A glutamate stands out from one helix of the target, a bacterial DUF4242 domain-containing protein, offering a charged handle beside a patch of leucine, isoleucine and proline side chains. An 87-residue helical minibinder is modelled against this site.

Target sequence: MPKFIIERELPGAGALPQQELKAISQKSCDVLREMGPEVQWLESYITGDKIYCVYIAPNEGLIREHAQKGEFPINSVSRVMNVIDPTTAE

Starting binder sequence: SEALEELRELLEELKKKKSSYAGIIRIQFEFIMDAYKELPRDPELMSKYIDSAEKIAEGLEKKDPDLAKEYRKMLKVAKKLREEVKQ

Folding the sequences together gives this model.
């Protein structure tokens, strides 16, 4: 099943209090529960002004539906075509 | 409190908007309202959440100036709530 990286611009994201991050996560999980098991949230990386989310889903449309229902921004959705790490050099 | 009801009304109006940031805004202002209700009163906790929301509003001024304006309207009301707590 395809993996996607979502880029979300959120000024000040790196300074969000932990309780707000927990609530944002709960909202994301609530939307996923409504949509069913086809969309899976793996993890998110929060930088100073951006959030990079990693999802597994059948298509990009479901990623955008999740964002619309949760009222979360999307700046780009990129399908992961390959993954490399130091072992790839071996 | 009159300010608390005003903030609730602003959040209800936010639900009617198709903003991609509305989910985050709602979460932030709900934390402010919850902190207002805390006993004993904790204006420092309210300020923590107000400061976080101010940072996001500042960053949105270029990206979505209409949304930043709505953020600042809600922040003005949230600051009134904080003043009630300091009494």
């Amino acid at each position: 099943m395809p993996k996607f990286i979502i880029e979300r611009e959120l000024p000040g994201a790196g300074a969000l209090p932990q309780q707000e991050l927990k609530a944002i996560s709960q909202k994301s999980c609530d939307v996923l529960r409504e949509m069913g098991p086809e969309v899976q949230w793996l993890e998110s990386y929060i930088t100073g002004d951006k959030i990079y989310c990693v999802y597994i889903a059948p298509n990009e449309g479901l990623i955008r539906e999740h964002a619309q229902k949760g009222e979360f921004p999307i700046n780009s959705v990129s399908r992961v075509m390959n993954v490399i790490d130091p072992t790839t050099a071996e | 409190s009159e300010a608390l009801e005003e903030l609730r009304e602003l959040l209800e109006e936010l639900k009617k908007k198709k903003s991609s940031y509305a989910g985050i805004i709602r979460i932030q202002f709900e934390f402010i309202m919850d902190a207002y209700k805390e006993l004993p009163r904790d204006p420092e906790l309210m300020s923590k959440y107000i400061d976080s929301a101010e940072k996001i509003a500042e960053g949105l001024e270029k990206k979505d100036p209409d949304l930043a304006k709505e953020y600042r309207k809600m922040l003005k009301v949230a600051k009134k709530l904080r003043e009630e707590v300091k009494q």

All structures and outcomes here are computed predictions, and none has been measured. The glutamate is the target's E20, with Q19, A23 and I24 as helical neighbours. The site also includes the target's strand residue E9 and its loop residues L10, P11, P17 and E71 to P73. The binder meets it mainly through its second and third helices. Every mutation is made in the binder, on the running best.

## Mutant 1: S20->G/A22->L/K63->L

The binder's loop residue S20 makes a backbone hydrogen bond with the target's F72 and rests on P73. A22, in helix 2, touches the target's E71, and K63, in another loop, forms a salt bridge with the target's E9. The mutant ranks higher and becomes the running best. G20 keeps the backbone bond, L22 lies against E71, and L63 trades the salt bridge for packing on E9 and P11. Added nonpolar contact may explain the gain, though no single mutation can be credited.

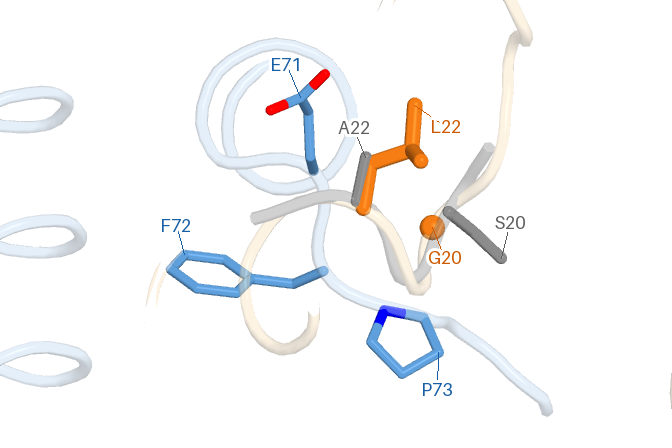
S20->G and A22->L near the target's E71, F72 and P73, with old side chains gray, new ones orange and target residues blue. Only one of the repeated predictions is pictured each time, with dashes for its possible hydrogen bonds; the text counts only contacts that most of the models share.

## Mutant 2: L60->N

L60, in the binder's third helix, only grazes the target's P11. Predicted affinity decreases sharply, and the binder can no longer be placed with confidence. So light a contact hardly explains this; leucine may also support the binder's fold in a way that polar asparagine cannot.

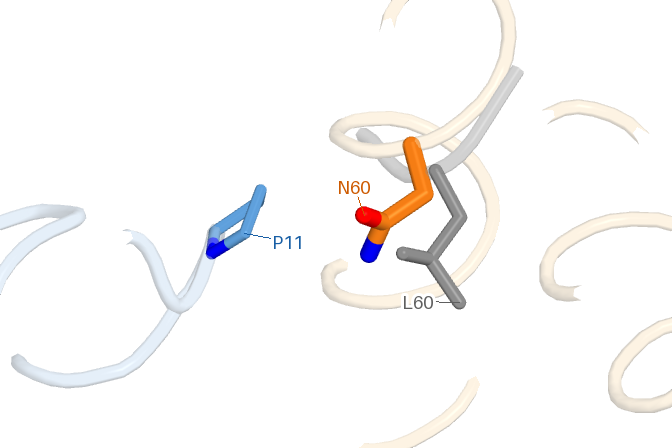
L60->N beside the target's P11.

## Mutant 3: F31->L

F31, in helix 2, lies across the target's Q19, E20 and A23. The leucine mutant comes out ahead in the prediction and is carried forward. L31 retains Q19 and E20 but releases A23, while the binder's Y49 gains contact with Q19. A smaller nonpolar side chain probably fits this helical surface more easily than a ring.

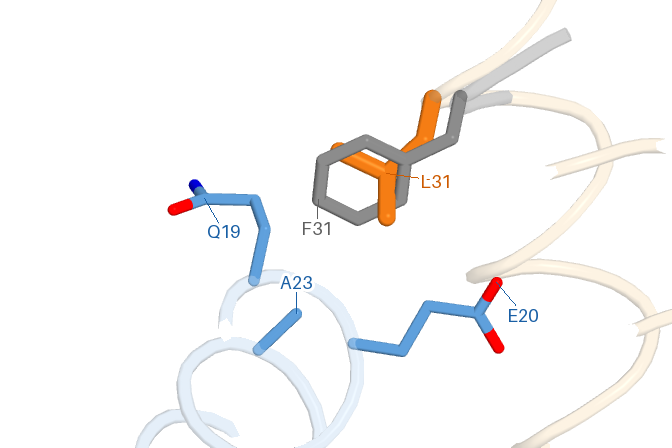
F31->L with the target's Q19, E20 and A23.

## Mutant 4: G20->T/L63->K

The binder's G20 hydrogen-bonds to the backbone of the target's F72, and L63 sits against the target's E9 and P11. This pair ranks lower. T20 touches P73 but loses the backbone bond, and K63 recovers the E9 salt bridge while giving up P11. The binder's R26 also comes close to the target's like-charged K27. Any of these changes could contribute, and the salt bridge does not make up for them.

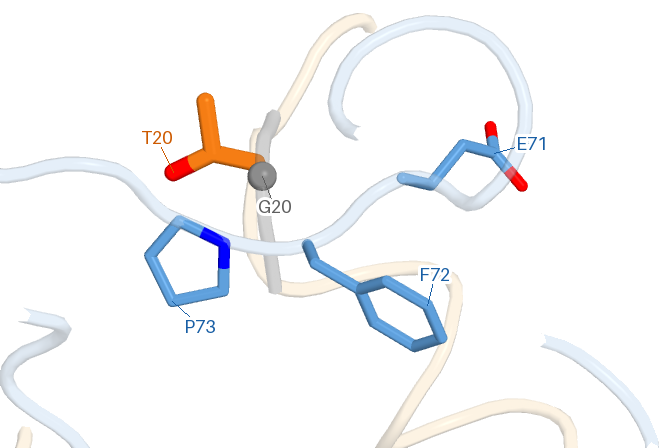
G20->T near the target's E71, F72 and P73.

## Mutant 5: Y21->L/K48->P/K55->F

Y21, in helix 2, hydrogen-bonds to the backbone of the target's E9 and nestles against L10 and P73. In helix 3, K48 contacts the target's P17, and K55 brushes P11 and A15. The mutant falls far behind in the prediction. F55 reaches the target's G12 and A15, but L21 keeps only P73, P48 scarcely meets P17, and the binder's Q28 and S52 lose their hydrogen bonds to the target's E20. Both the missing tyrosine and a helix-distorting proline are plausible causes.

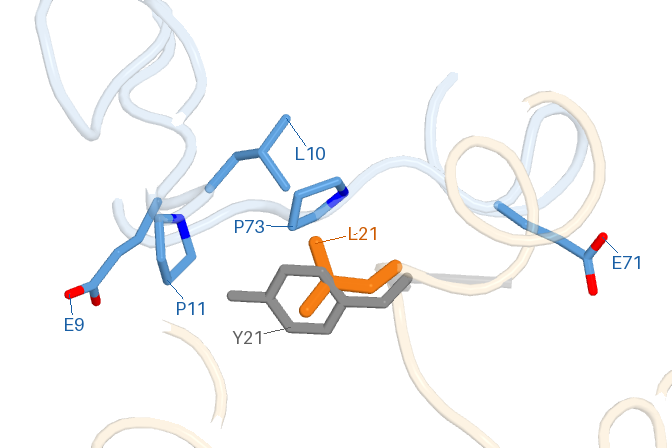
Y21->L with the target's E9, L10, P11, E71 and P73.

## Mutant 6: K55->L

Here K55, with its faint contacts to the target's P11 and A15, is changed alone. The ranking is essentially unchanged, and the running best keeps its lysine. L55 merely skims A15, suggesting that this position is too peripheral for a nonpolar side chain to bury much surface.

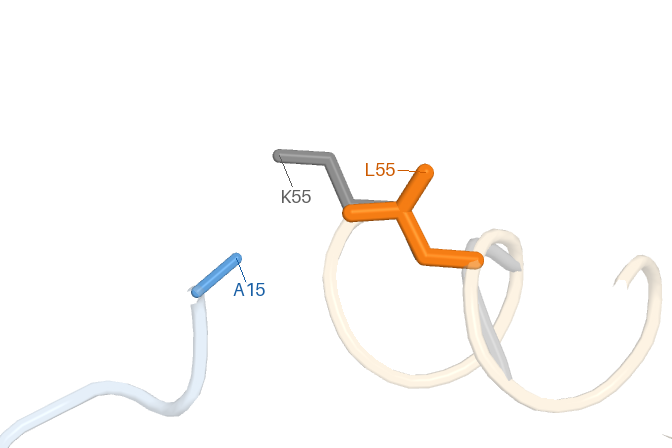
K55->L beside the target's A15.

## Mutant 7: L63->V

The binder's L63 extends from its loop to the target's E9 and P11. With valine there, predicted affinity decreases. V63 has no stable contact with the target, probably because it is too short to span the gap.

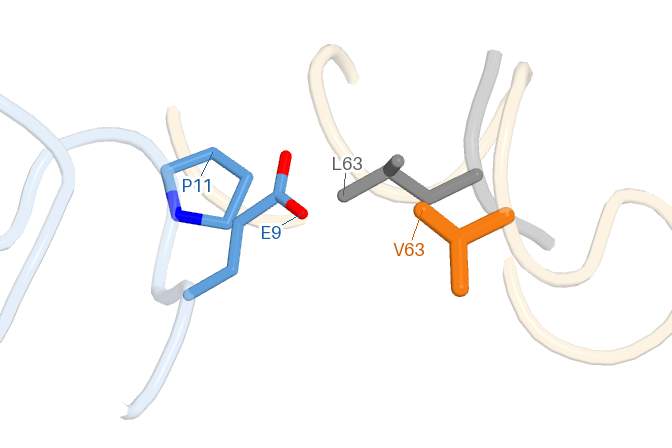
L63->V with the target's E9 and P11.

## Mutant 8: L31->Y

The binder's L31 rests on the target's Q19 and E20. The tyrosine mutant ranks much lower. Y31 touches Q19 and A23 but leaves E20. With leucine also ahead of phenylalanine, the inference is that a ring is awkward here, and that an added hydroxyl may be harder still to accommodate.

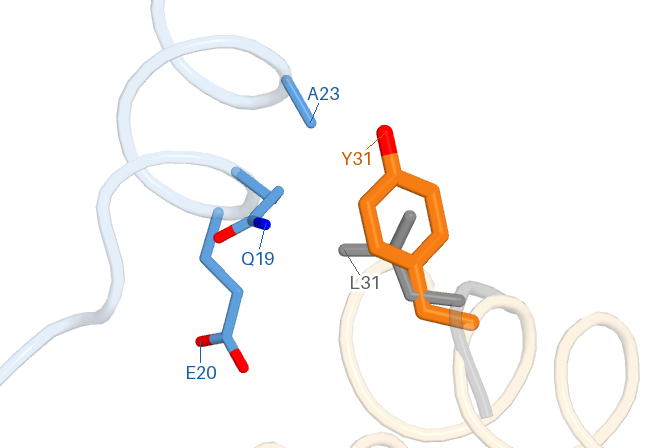
L31->Y with the target's Q19, E20 and A23.

## Mutant 9: Y21->H/R26->N/Y49->P

Y21 links the target's E9, L10 and P73, while R26, also in helix 2, forms a salt bridge with the target's E71. Y49, in helix 3, covers the target's Q19 and E20. Predicted affinity decreases steeply. H21 preserves the E9 hydrogen bond and the P73 contact but loses L10, N26 makes no lasting contact, and P49 hardly reaches E20. The binder's K48 and S52 also leave the target's P17, as might happen if proline disturbs helix 3.

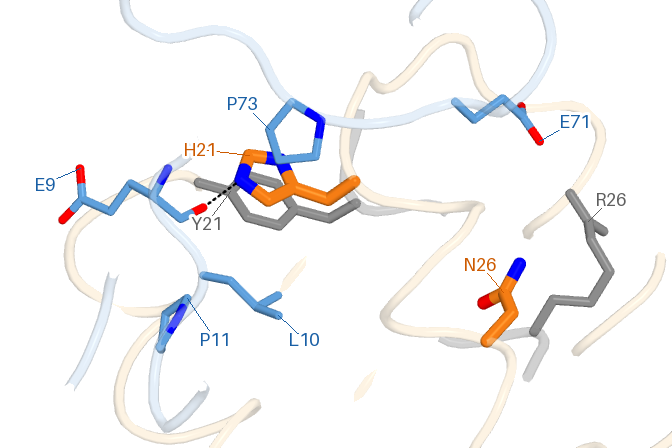
Y21->H and R26->N with the target's E9, L10, P11, E71 and P73.

## Mutant 10: Y49->F/L63->V

The binder's Y49 lies against the target's Q19 and E20, and L63 against E9 and P11. The mutant ranks about level with the running best and is not kept. F49 retains both contacts, so the hydroxyl appears dispensable, while V63 just brushes E9. Since L63->V alone ranks lower, phenylalanine may offset a loss, though the contacts do not show how.

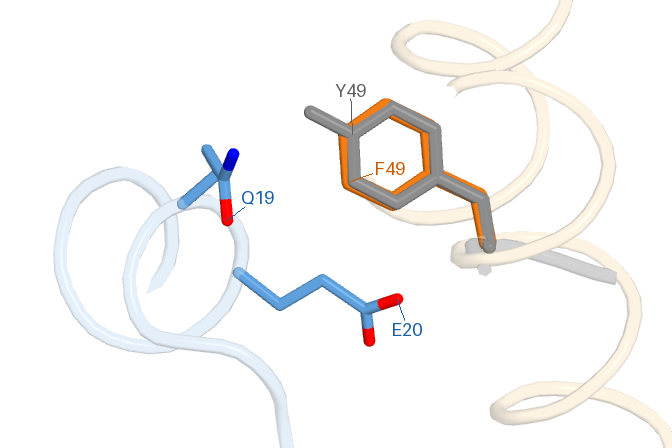
Y49->F with the target's Q19 and E20.

## Mutant 11: Y21->H/S52->V/K55->V

Alongside Y21, which touches the target's E9, L10 and P73, and the peripheral K55, this mutant changes S52, a helix 3 residue that contacts the target's P17 and hydrogen-bonds to E20. It comes out behind in the prediction. H21 again loses L10, and V55 grazes the target's G12. V52 packs against the target's A15, L16 and P17 but cannot bond to E20. The new packing seems not to repay the combined losses.

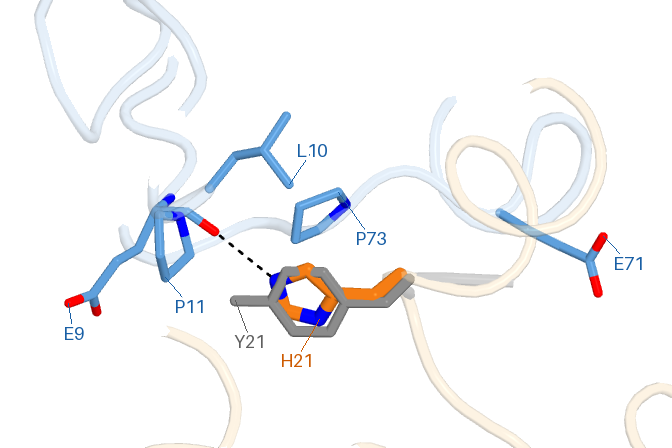
Y21->H with the target's E9, L10, P11, E71 and P73.

## Mutant 12: L22->I/I56->P/L63->V

The binder's L22 touches the target's E71, I56 in helix 3 touches L10, and L63 touches E9 and P11. The mutant ranks far lower, and its position on the target is uncertain. Proline is the leading suspect, because it breaks backbone hydrogen bonding within a helix, but its effect is not isolated.

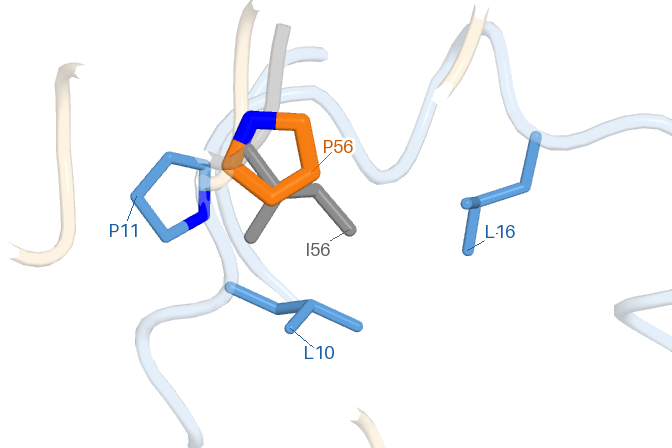
I56->P near the target's L10, P11 and L16.

## Mutant 13: Q28->M/K48->R

Q28, in helix 2, both packs against and hydrogen-bonds to the target's E20, while K48 rests on the target's P17. A large decrease in predicted affinity follows. M28 keeps the packing without the bond, and R48 has only glancing contact with P17. Leaving a carboxylate against a nonpolar side chain is a likely cost, although arginine may share the blame.

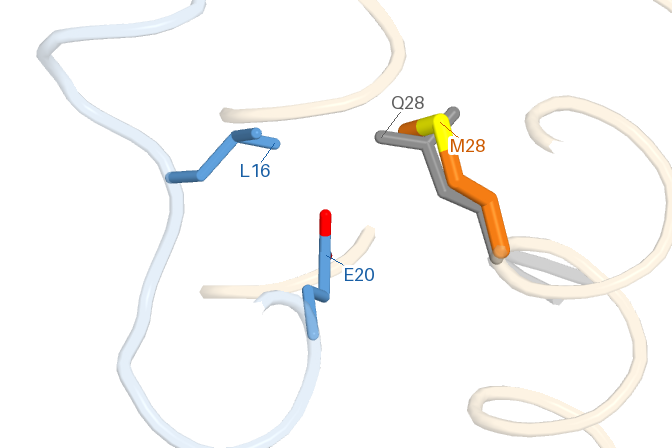
Q28->M with the target's L16 and E20.

## Mutant 14: I56->V

The binder's I56 presses on the target's L10. Shortening it to valine increases predicted affinity, and this mutant becomes the running best. V56 touches L10 and P11 only lightly, while the binder's I24 gains contact with L10. The smaller residue may ease a tight fit, but the I24 contact also appears in lower-ranked mutants and cannot alone explain the gain.

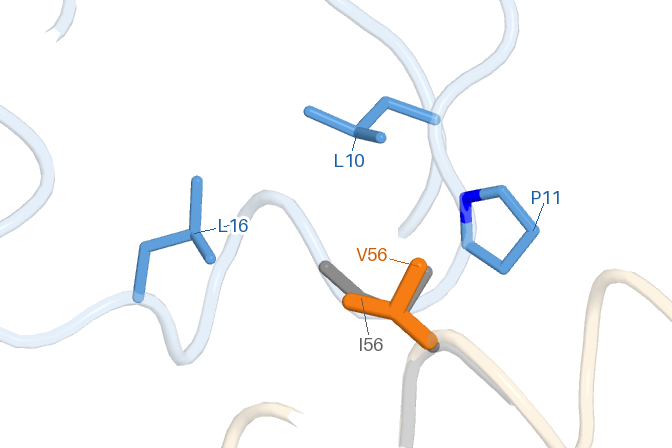
I56->V near the target's L10, P11 and L16.

## Mutant 15: Y21->E/G23->R/K48->D

The binder's Y21 bonds to the target's E9, G23 in helix 2 makes a backbone hydrogen bond with the target's E71, and K48 touches P17. The mutant comes out far behind, and the prediction settles on no reliable arrangement. Glutamate would replace a ring with a negative charge near E9, and arginine would probably crowd a close backbone approach. Aspartate's part is unknown.

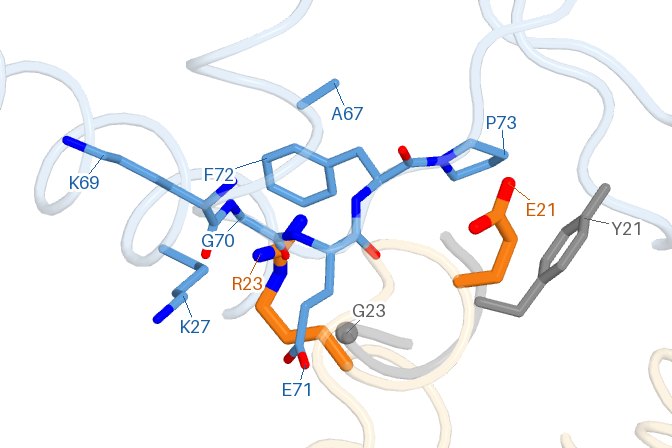
Y21->E and G23->R laid onto the earlier design's pose, with the target's K27, E71, F72 and P73 among the residues drawn.

## Mutant 16: K48->E/E58->K

Of these helix 3 residues, K48 contacts the target's P17 and E58 has no steady partner on the target. Predicted affinity stays about the same, and neither mutation is retained. E48 still rests on P17, and K58 remains out of contact. Packing on proline probably uses the side chain's methylene groups, which lysine and glutamate both provide.

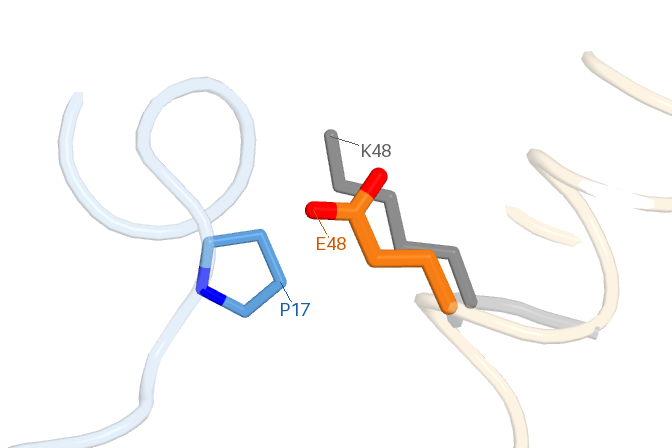
K48->E beside the target's P17.

## Mutant 17: K48->E/L67->I

K48, on the target's P17, now changes together with L67, a helix 4 residue with no persistent target contact. The pair ranks higher, and both mutations are carried forward. E48 keeps P17 and I67 stays off the interface, while the binder's L60 settles onto the target's P11 and L31 releases the target's Q19. I67 may adjust the binder's internal packing, but neither mutation is tested alone.

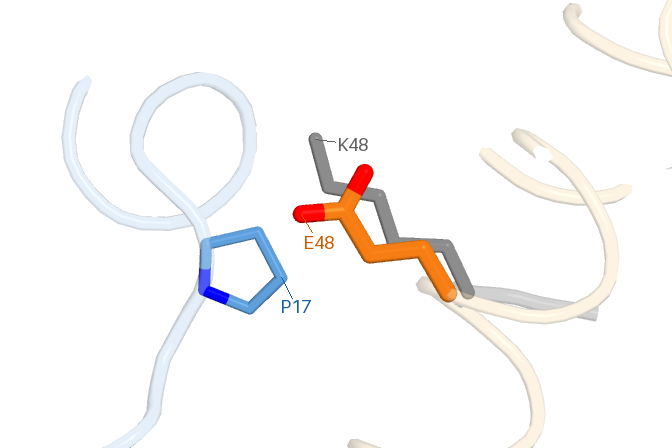
K48->E next to the target's P17.

## Mutant 18: S19->Q

The binder's S19, in the loop before helix 2, lightly touches the target's E71. Glutamine puts the design far behind in the prediction and is discarded. It touches E71 just as lightly, and the binder's I24 gains contact with the target's F72. These contacts do not explain the loss; serine may help shape the loop.

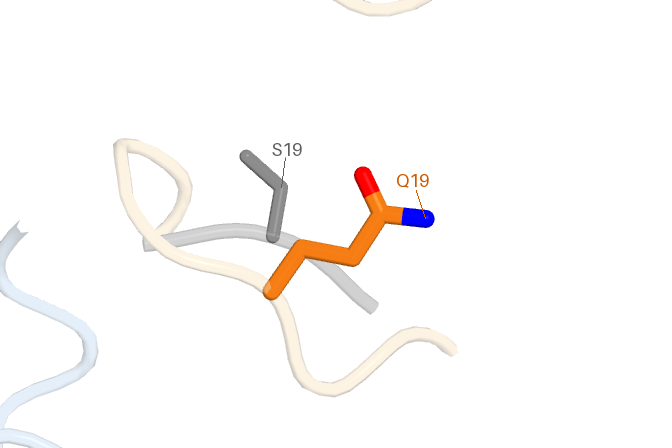
S19->Q, with no target residue close enough to be drawn.

## The resulting design

The best design is mutant 17, carrying S20->G/A22->L/F31->L/K48->E/I56->V/K63->L/L67->I. It ranks far higher than the start, and its interface is predicted with confidence.

Final binder sequence: SEALEELRELLEELKKKKSGYLGIIRIQFELIMDAYKELPRDPELMSEYIDSAEKVAEGLEKLDPDIAKEYRKMLKVAKKLREEVKQ

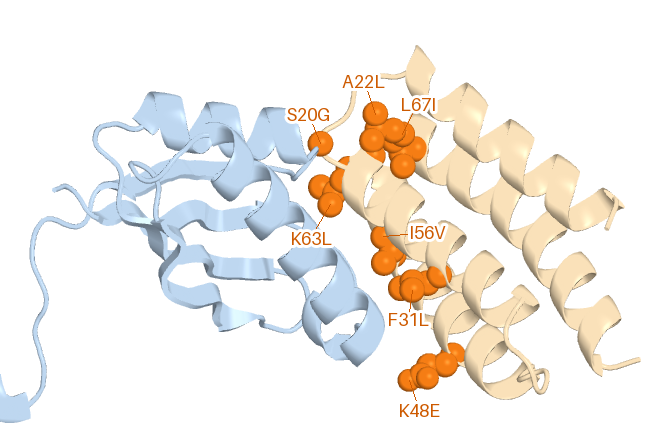
The whole final complex, with the target pale blue, the binder pale orange and side chains that differ from the start as orange spheres.

The predictions favor a binder that gives the target's E20 hydrogen-bond partners, here Q28 and S52, flanked by leucine at binder position 31 and an aromatic ring at 49. They favor the binder's Y21 between the target's E9, L10 and P73, and G23 against the backbone of the target's E71, although these residues, like Q28 and S52, are only changed in combination. The binder's L22, I24 and I27 add nonpolar packing along helix 2. Near the target's L10 and P11, the preference is for a compact valine at binder position 56 and leucines at 60 and 63. Position 48 accepts either lysine or glutamate against the target's P17.

The predictions argue against a ring at binder position 31, asparagine at 60 and glutamine in place of S19. Valine at 63 brings no benefit, and every mutant that puts proline into helix 3 ranks far lower.